Q: What are the two sequences?

A: The target, an esterase family protein from Polyangium: MNTEQVVVEGKDYTRTVWFIAGPQATEHPLCVFLDGEYYLERVGALPILQELIASQRIPQMSFAFVPSNGPQSRHEDFVCNDRFARFISEDLVRWARNRASTIRGERNLVCGLSLSGLASAHMTLTHPHVFSSALSQSGSFWWERKRFASLARAFPKISSRHWLSVGDQELEDNATHPPTGMRQEFTQVAGVQSAVDALKASGAKVRHHVFHGAHAFEPWRAELADALQWLCSA

The starting nanobody: QVQLVESGGGLVQPGGSLRLSCAASRSISDFYSVGWYRQAPGKERESVASHLSSGITNYADSVKGRFTISRDNAKNTVYLQMNSLKPEDTAVYYCTTRDRFDLEESWGQGTQVTVSS

The predicted pose of the binder on its target:
């Protein structure tokens, strides 16, 4: 896979993105990984994606790995932030389609873990015409006393497809998260359950995957192939 | 950032015991997890034990029943009690922390444990 580093400038954000172009001659989806540095370095996504494509478990596609801008920015950008959602869903996607005209403008995928898992699910609500599938690995759906669940229930119909996973050991509550002091009143398990229930109630296709483990890169790596295969099997 | 200072490593005969300590420069209750990794010569770094903020502990199969992780929040210290030591436990042992959600990890400098007759 040929990975290029490019600067993507949008209205409210600028990010240096790792981009992998899919087939030049065939229309194909874009799969966006938020927390792209973690997906590349800690999850080890590239070998997994190469094997999935080689074995035809997922279609050929373009990939964009969008790094975070540090811990402070993660607490701002990934918490149901409409400005960041526009950057990803509009500015990045436009840039990608200008770079590779065979990338389709709809039925694309967005992936994240922890706070970026929350952001990924949120983008299918704000930009359903761009993103139809989201991966949320141990998503932080406890955020603001489960505000995402309330947001999802306010949509009369959601037709997106979601892999929502969480470790069975993610049972901490009443925590405070540096650097901003963000409050966590509910467990990761409970937060993810609320998102599952809300999305299903509004019509989304949901795979609720409870793995054995904690909030850690190892289980996220272990499930990535199955998650992407399921998301792409619609 | 947090500074982690390990102590308690050394040379011990098979069947012996050691207790590793890890002093943290700030409250260990601020972290999602604390734990111990080890790296033997020519091998990849592996998890030995972890203690989640929820109280859950996890152990590698090779040390289960012999090693015990504990923490003292008042002293900002993490312990690894290592009993019934074997030559294959010889490694550099690293104290680790993981910050809540922001995915930052911190590592100590490591302490050598050598088990030999």
């Amino acid at each position: 896979m040929n990975t290029e580093q490019v600067v993507v400038e949008g209205k409210d954000y600028t990010r240096t993105v790792w981009f992998i172009a899919g087939p030049q001659a065939t229309e194909h989806p874009l799969c966006v990984f938020l927390d792209g540095e973690y997906y590349l370095e800690r999850v080890g996504a590239l070998p997994i994606l190469q094997e999935l494509i080689a074995s035809q478990r997922i279609p050929q596609m373009s990939f964009a790995f969008v790094p975070s801008n540090g811990p402070q920015s993660r607490h701002e950008d990934f918490v149901c932030n409409d400005r960041f959602a526009r950057f990803i869903s509009e500015d990045l996607v436009r840039w990608a389609r200008n770079r590779a005209s065979t990338i389709r403008g709809e039925r694309n995928l967005v992936c994240g873990l922890s706070l970026s898992g929350l952001a990924s699910a949120h983008m299918t609500l704000t930009h359903p015409h761009v993103f139809s599938s989201a991966l949320s690995q141990s998503g932080s759906f406890w955020w603001e006393r489960k505000r995402f669940a309330s947001l999802a229930r306010a949509f009369p119909k959601i037709s997106s497809r979601h892999w929502l996973s969480v470790g069975d050991q993610e049972l901490e509550d009443n925590a405070t998260h540096p650097p901003t002091g963000m409050r966590q009143e509910f467990t990761q398990v409970a937060g993810v359950q609320s998102a599952v229930d809300a999305l299903k109630a509004s019509g989304a296709k949901v795979r609720h995957h409870v793995f054995h483990g904690a909030h850690a890169f190892e289980p996220w790596r272990a499930e990535l192939a199955d998650a992407l295969q399921w998301l792409c099997s619609a | 950032q947090v500074q982690l200072v390990e102590s308690g490593g050394g040379l011990v005969q098979p069947g012996g015991s050691l207790r590793l300590s890890c002093a943290a420069s700030r409250s260990i209750s601020d972290f999602y997890s604390v734990g111990w990794y080890r790296q033997a010569p020519g091998k990849e770094r592996e998890s030995v034990a972890s203690h989640l903020s929820s109280g859950i502990t996890n152990y590698a199969d090779s040390v289960k029943g012999r090693f015990t992780i504990s923490r003292d929040n008042a002293k900002n210290t993490v312990y690894l009690q290592m009993n019934s030591l074997k030559p294959e436990d010889t490694a550099v042992y690293y104290c680790t922390t993981r910050d809540r959600f922001d995915l930052e990890e911190s590592w100590g400098q490591g302490t050598q444990v050598t088990v030999s007759s």

Numbering runs sequentially along each chain, not by an antibody scheme. All structures and outcomes here are computed predictions, not assay results.

Q: Where does the nanobody sit?

A: Its CDR3 meets the target's helical Tyr38, Arg42, Phe217 and Trp220. CDR1 and CDR2 meet target loops bearing Gln169, Glu172, Ala214 and His215. This starting design is the first baseline.

Q: What does the first trial, R100L/F101L in CDR3, do?

A: It underperforms in silico by a wide margin, with no reliable pose. Binder Arg100 gives up a salt bridge to target Glu172, while Phe101 only grazes the target's Arg74 and His75.

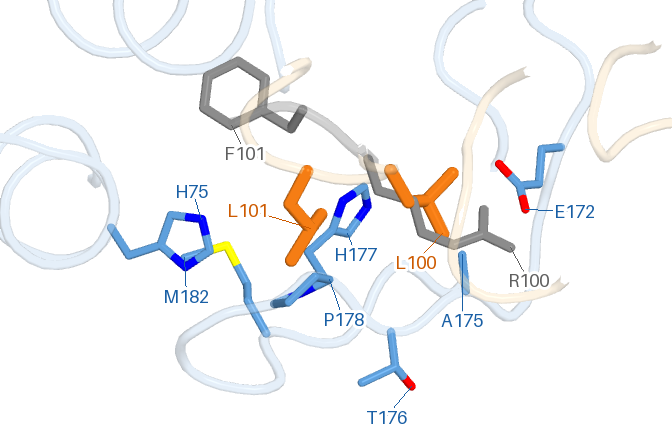
R100L/F101L overlaid on the baseline pose near target Glu172 and His177, with old side chains gray, new ones orange and target residues blue. The close-ups each come from a single predicted structure, whose polar contacts are dashed; only those that persist from model to model count as bonds in the text.

Q: And R98I/F101Y/L103Y, also in CDR3?

A: This heavily underperforms in silico and cannot be placed confidently. Binder Arg98 originally hydrogen-bonds to the backbone of target His215, and Leu103 rests against target Phe217 and Trp220, where tyrosine may fit poorly.

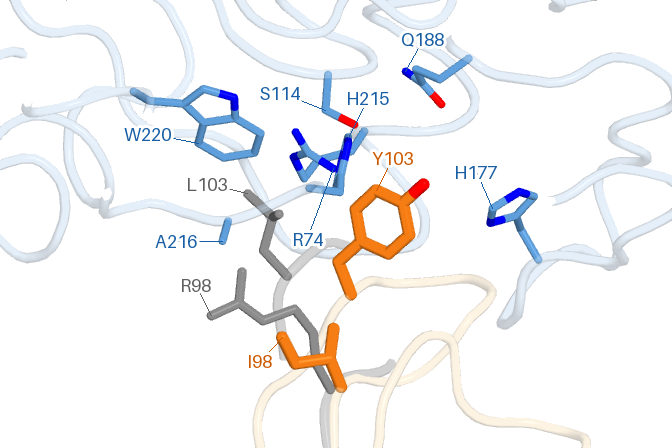
R98I and L103Y overlaid on the baseline pose near target His215 and Trp220.

Q: What about I56S in CDR2 with R100E?

A: The pair badly underperforms in silico, its pose uncertain. Serine offers less surface than binder Ile56 for packing against target Gln169, and glutamate at 100 would probably repel target Glu172.

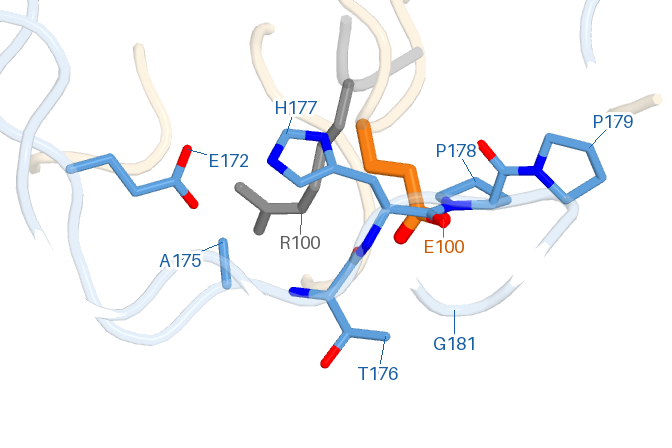
R100E overlaid on the baseline pose near target Glu172 and His177.

Q: R100Y/E104K?

A: In silico, it underperforms by far. Binder Tyr100 cannot keep the salt bridge, and Glu104 only brushes target Tyr38. Without a dependable pose, the cause stays open.

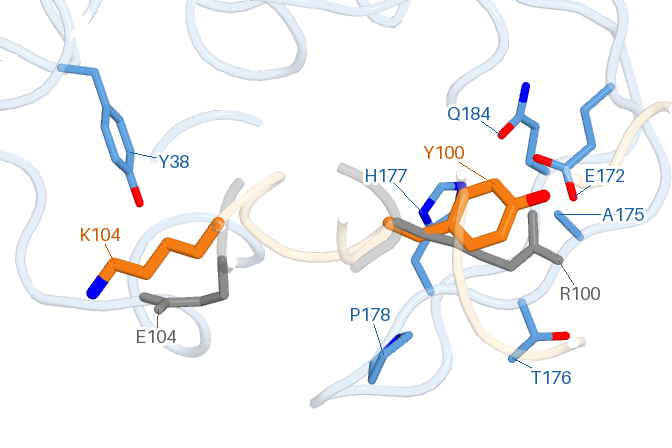
R100Y/E104K overlaid on the baseline pose near target Tyr38 and Glu172.

Q: I56P/F101L?

A: It underperforms in silico, and its placement is unreliable. Proline could distort CDR2 where binder Ile56 meets target Gln169, though Leu101 may also contribute.

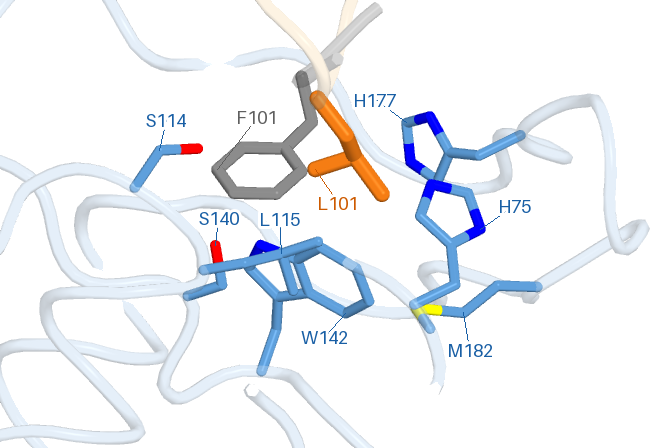
F101L near target His75, Leu115 and Trp142.

Q: N58Q in CDR2 with D102Y in CDR3?

A: This variant underperforms severely in silico, with no convincing pose. In the baseline, binder Asn58 hydrogen-bonds to target Gln169, and Asp102 makes a backbone hydrogen bond with target Tyr38. Larger side chains might disturb either.

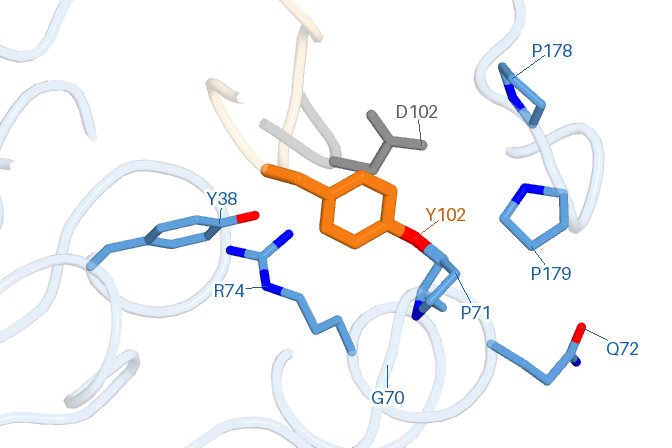
D102Y near target Tyr38, Pro71 and Arg74.

Q: S54K in CDR2 with R100L?

A: This outperforms the baseline in silico and replaces it. Binder Ser54 scarcely reaches the target, whereas lysine lies against target Glu172 and forms a salt bridge with Asp173. Binder Leu100 trades its salt bridge for packing on target Glu172 and His177, and binder Phe101 now meets that histidine too. Lysine plausibly takes over the job of pairing with this acidic loop.

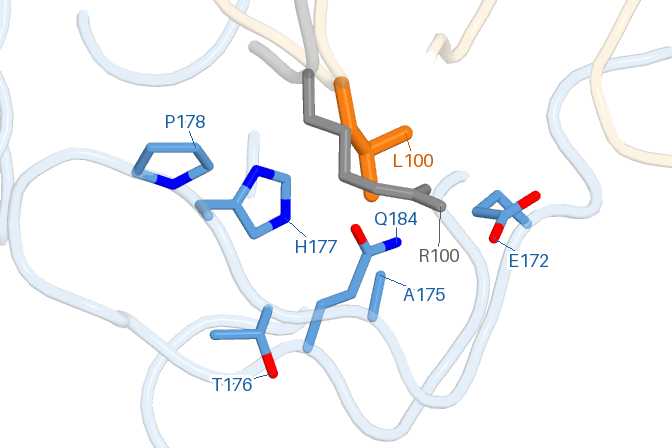
R100L near target Glu172 and His177.

Q: F101V/E105D, both in CDR3?

A: The pair outperforms in silico and is carried forward. Binder Phe101 lies against the target's His177, Gln184, Gln188 and His215. Valine instead nestles among target His75, Leu115, Trp142 and His177, making backbone hydrogen bonds with Arg74 and Ser114. Binder Asp105 keeps the salt bridge to target Arg42, and binder Asp102 gains one to target Arg74. The backbone bond with target His215 passes from binder Arg98 to Leu100. The smaller side chain at 101 may let CDR3 settle in.

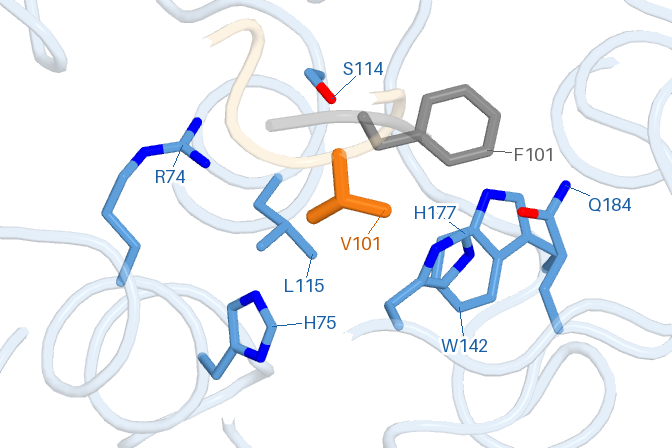
F101V near target His75, Leu115, Trp142 and His177.

Q: Y32L in CDR1 with L100Y?

A: That greatly underperforms in silico, leaving the pose in doubt. Both original residues pack against and hydrogen-bond with target His215. Leucine at 32 lacks tyrosine's hydroxyl, and a ring at 100 may crowd the site.

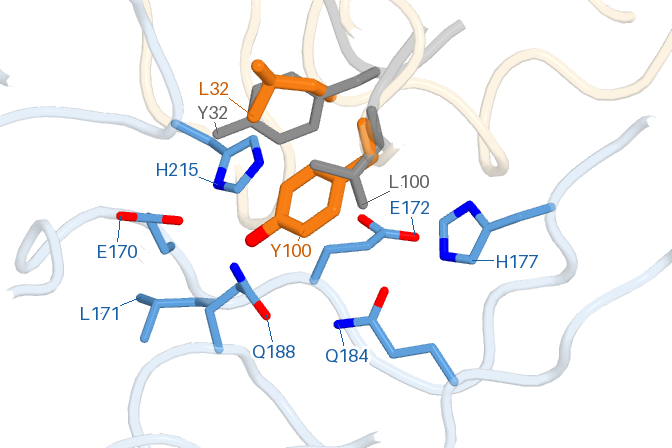
Y32L/L100Y near target Glu172, His177 and His215.

Q: T57I in CDR2 with D99S/V101L?

A: Together they outperform in silico, becoming the baseline. Binder positions 57 and 99 make no lasting target contact before or after, and Leu101 keeps valine's partners, so the contacts don't explain the gain. Leucine may fill the pocket better, but its appearance in earlier underperforming variants suggests that context matters.

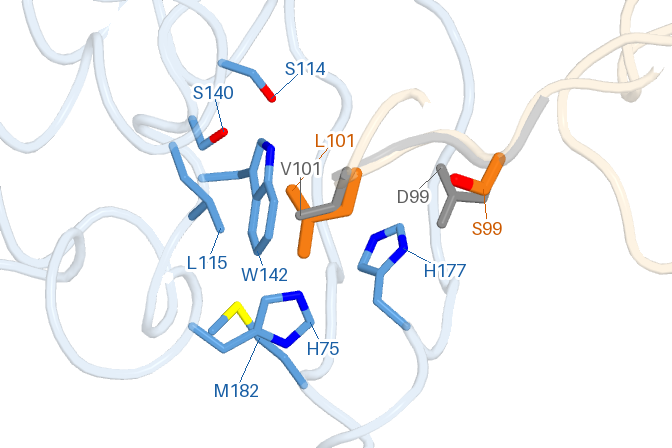
D99S and V101L, with target His75, Leu115 and Trp142.

Q: K54S/L100E?

A: It underperforms sharply in silico, and no trustworthy pose emerges. The binder loses the lysine that pairs with target Asp173 and swaps a packing leucine for an acid beside target Glu172, a likely charge clash.

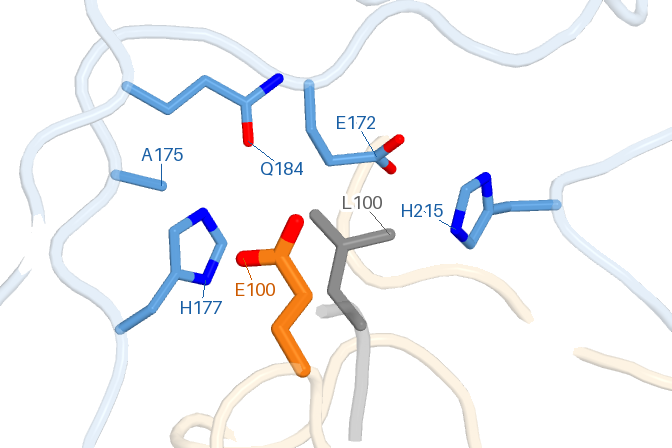
L100E overlaid on the baseline pose near target Glu172 and His215.

Q: E104L/D105E?

A: This combination outperforms in silico and is the new baseline. Where binder Glu104 hardly reaches target Pro71, leucine packs against its nonpolar ring. Binder Glu105 keeps the salt bridge to target Arg42 and adds packing. The binder's framework Tyr37 now engages target Arg42 and Glu218, and binder Leu103 gains a backbone hydrogen bond with target Tyr38.

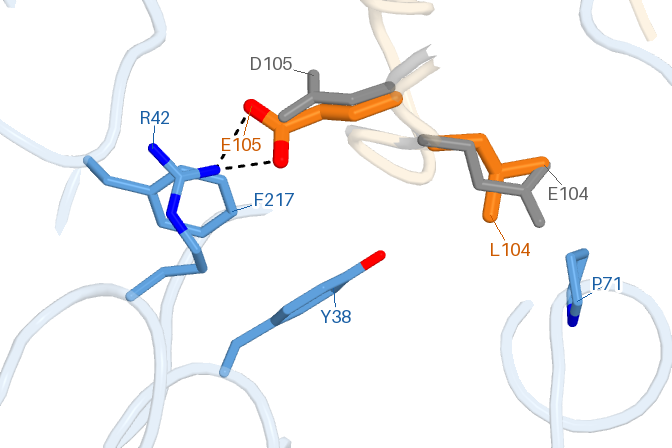
E104L/D105E near target Tyr38, Arg42 and Pro71.

Q: Y32H/R98L?

A: In silico, it underperforms. Binder His32 hydrogen-bonds to target Glu172 instead of the His215 backbone. Leucine at 98 removes a like-charge pairing with target Arg42, but also loses arginine's packing on target Phe217. The contacts just gained by binder Tyr37 and Leu103 vanish as well.

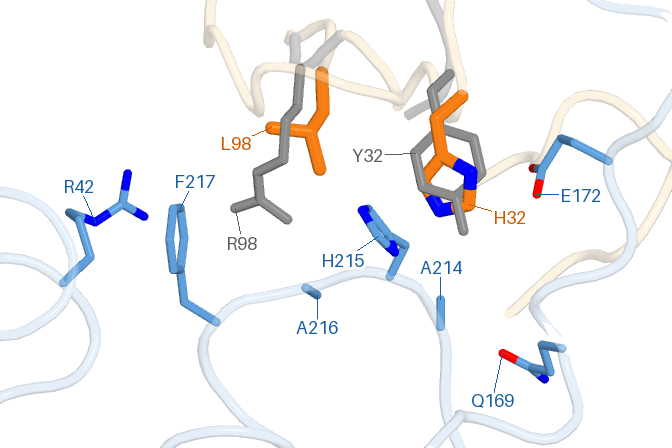
Y32H/R98L near target Arg42, Glu172, His215 and Phe217.

Q: L101I/L103I?

A: It underperforms drastically in silico and has no credible pose. Binder Leu101 occupies the pocket by target Trp142, while Leu103 lies against target Tyr38, His215, Phe217 and Trp220. Isoleucine is equally hydrophobic, so shape is the likely problem. Since valine works at 101, branching near the backbone cannot alone explain trouble there.

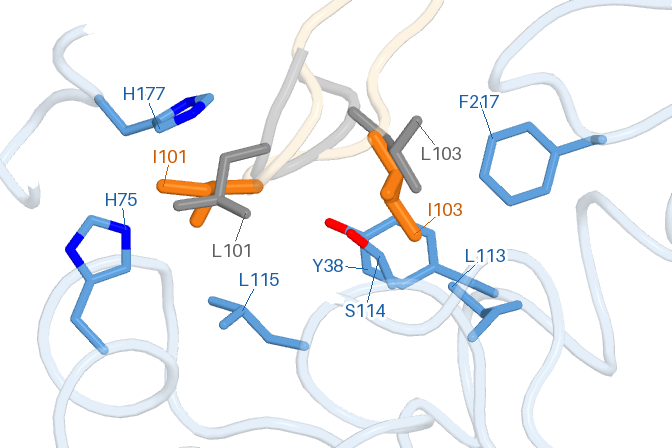
L101I/L103I near target Tyr38, Leu115 and Phe217.

Q: Y32N/D102Y?

A: These changes underperform in silico by a long way. Binder Asn32 loses target His215 and only skims Glu172. Binder Asp102 pairs with target Arg74 and hydrogen-bonds to His75 and Tyr38, but tyrosine abandons these for target Pro178 and Pro179. Binder Leu100 also loses its backbone bond with target His215.

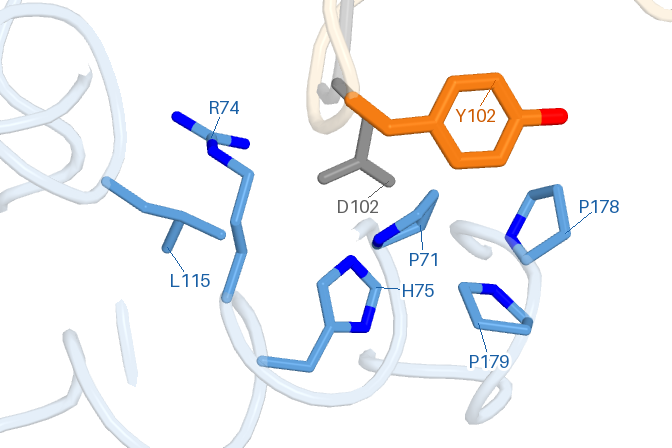
D102Y near target Arg74, His75, Pro178 and Pro179.

Q: Y32F/L101F?

A: The result strongly underperforms in silico. Binder Phe32 still packs against target His215 but has no hydroxyl to bond with its backbone. Binder Phe101 loses target Ser114 and His75, and binder Asp102 loses its salt bridge, suggesting that the ring displaces CDR3.

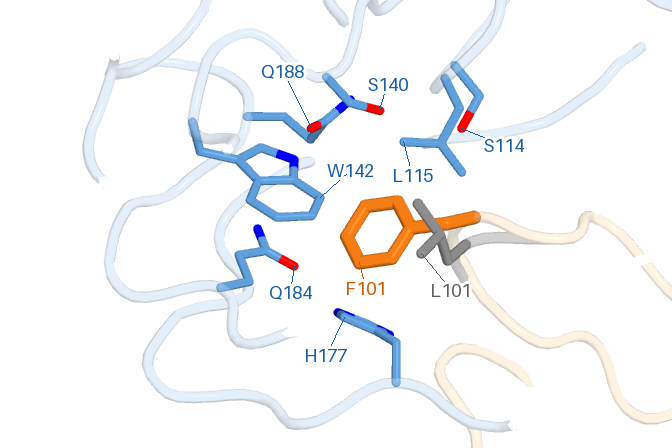
L101F near target Ser114, Leu115 and Trp142.

Q: L52Q/K54E/N58L, all in CDR2?

A: This set underperforms markedly in silico, with its position unresolved. It puts a polar binder residue where leucine packs on target Ala214, sets an acid beside target Glu172 and Asp173, and removes the amide that bonds to target Gln169. Any of these could matter.

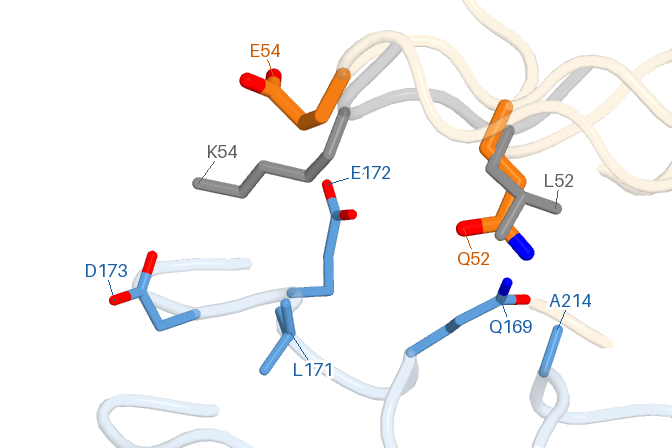
L52Q and K54E overlaid on the baseline pose near target Glu172, Asp173 and Ala214.

Q: Which design is best overall?

A: The baseline set by E104L/D105E, which far outperforms the start in silico and has a confidently predicted interface. Its net changes are S54K/T57I/D99S/R100L/F101L/E104L.

Its sequence: QVQLVESGGGLVQPGGSLRLSCAASRSISDFYSVGWYRQAPGKERESVASHLSKGIINYADSVKGRFTISRDNAKNTVYLQMNSLKPEDTAVYYCTTRSLLDLLESWGQGTQVTVSS

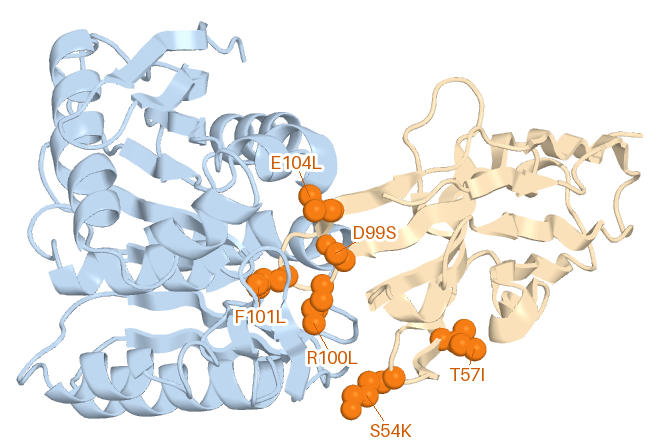
The final complex, with the target pale blue, the binder pale orange and side chains that differ from the start as orange spheres.

Q: What does this target want from a binder?

A: The predictions favor an aliphatic CDR3: leucine at binder position 100 against target His177, leucine or valine at 101 by Leu115 and Trp142, leucine at 103 against Phe217 and Trp220, and leucine at 104 against Pro71.

Around it they favor complementary charges, with binder Lys54 facing target Asp173, binder Asp102 facing target Arg74, and an acid at binder 105 facing target Arg42. The best design also keeps binder Tyr32 bonded to target His215, binder Arg98 against target Phe217, and CDR2's contacts with target Gln169 and Ala214.

They disfavor acids at binder 54 or 100, aromatic rings at 100 through 103, paired isoleucines at 101 and 103, and replacing Tyr32. Every trial combines changes, so each single-position preference remains an inference.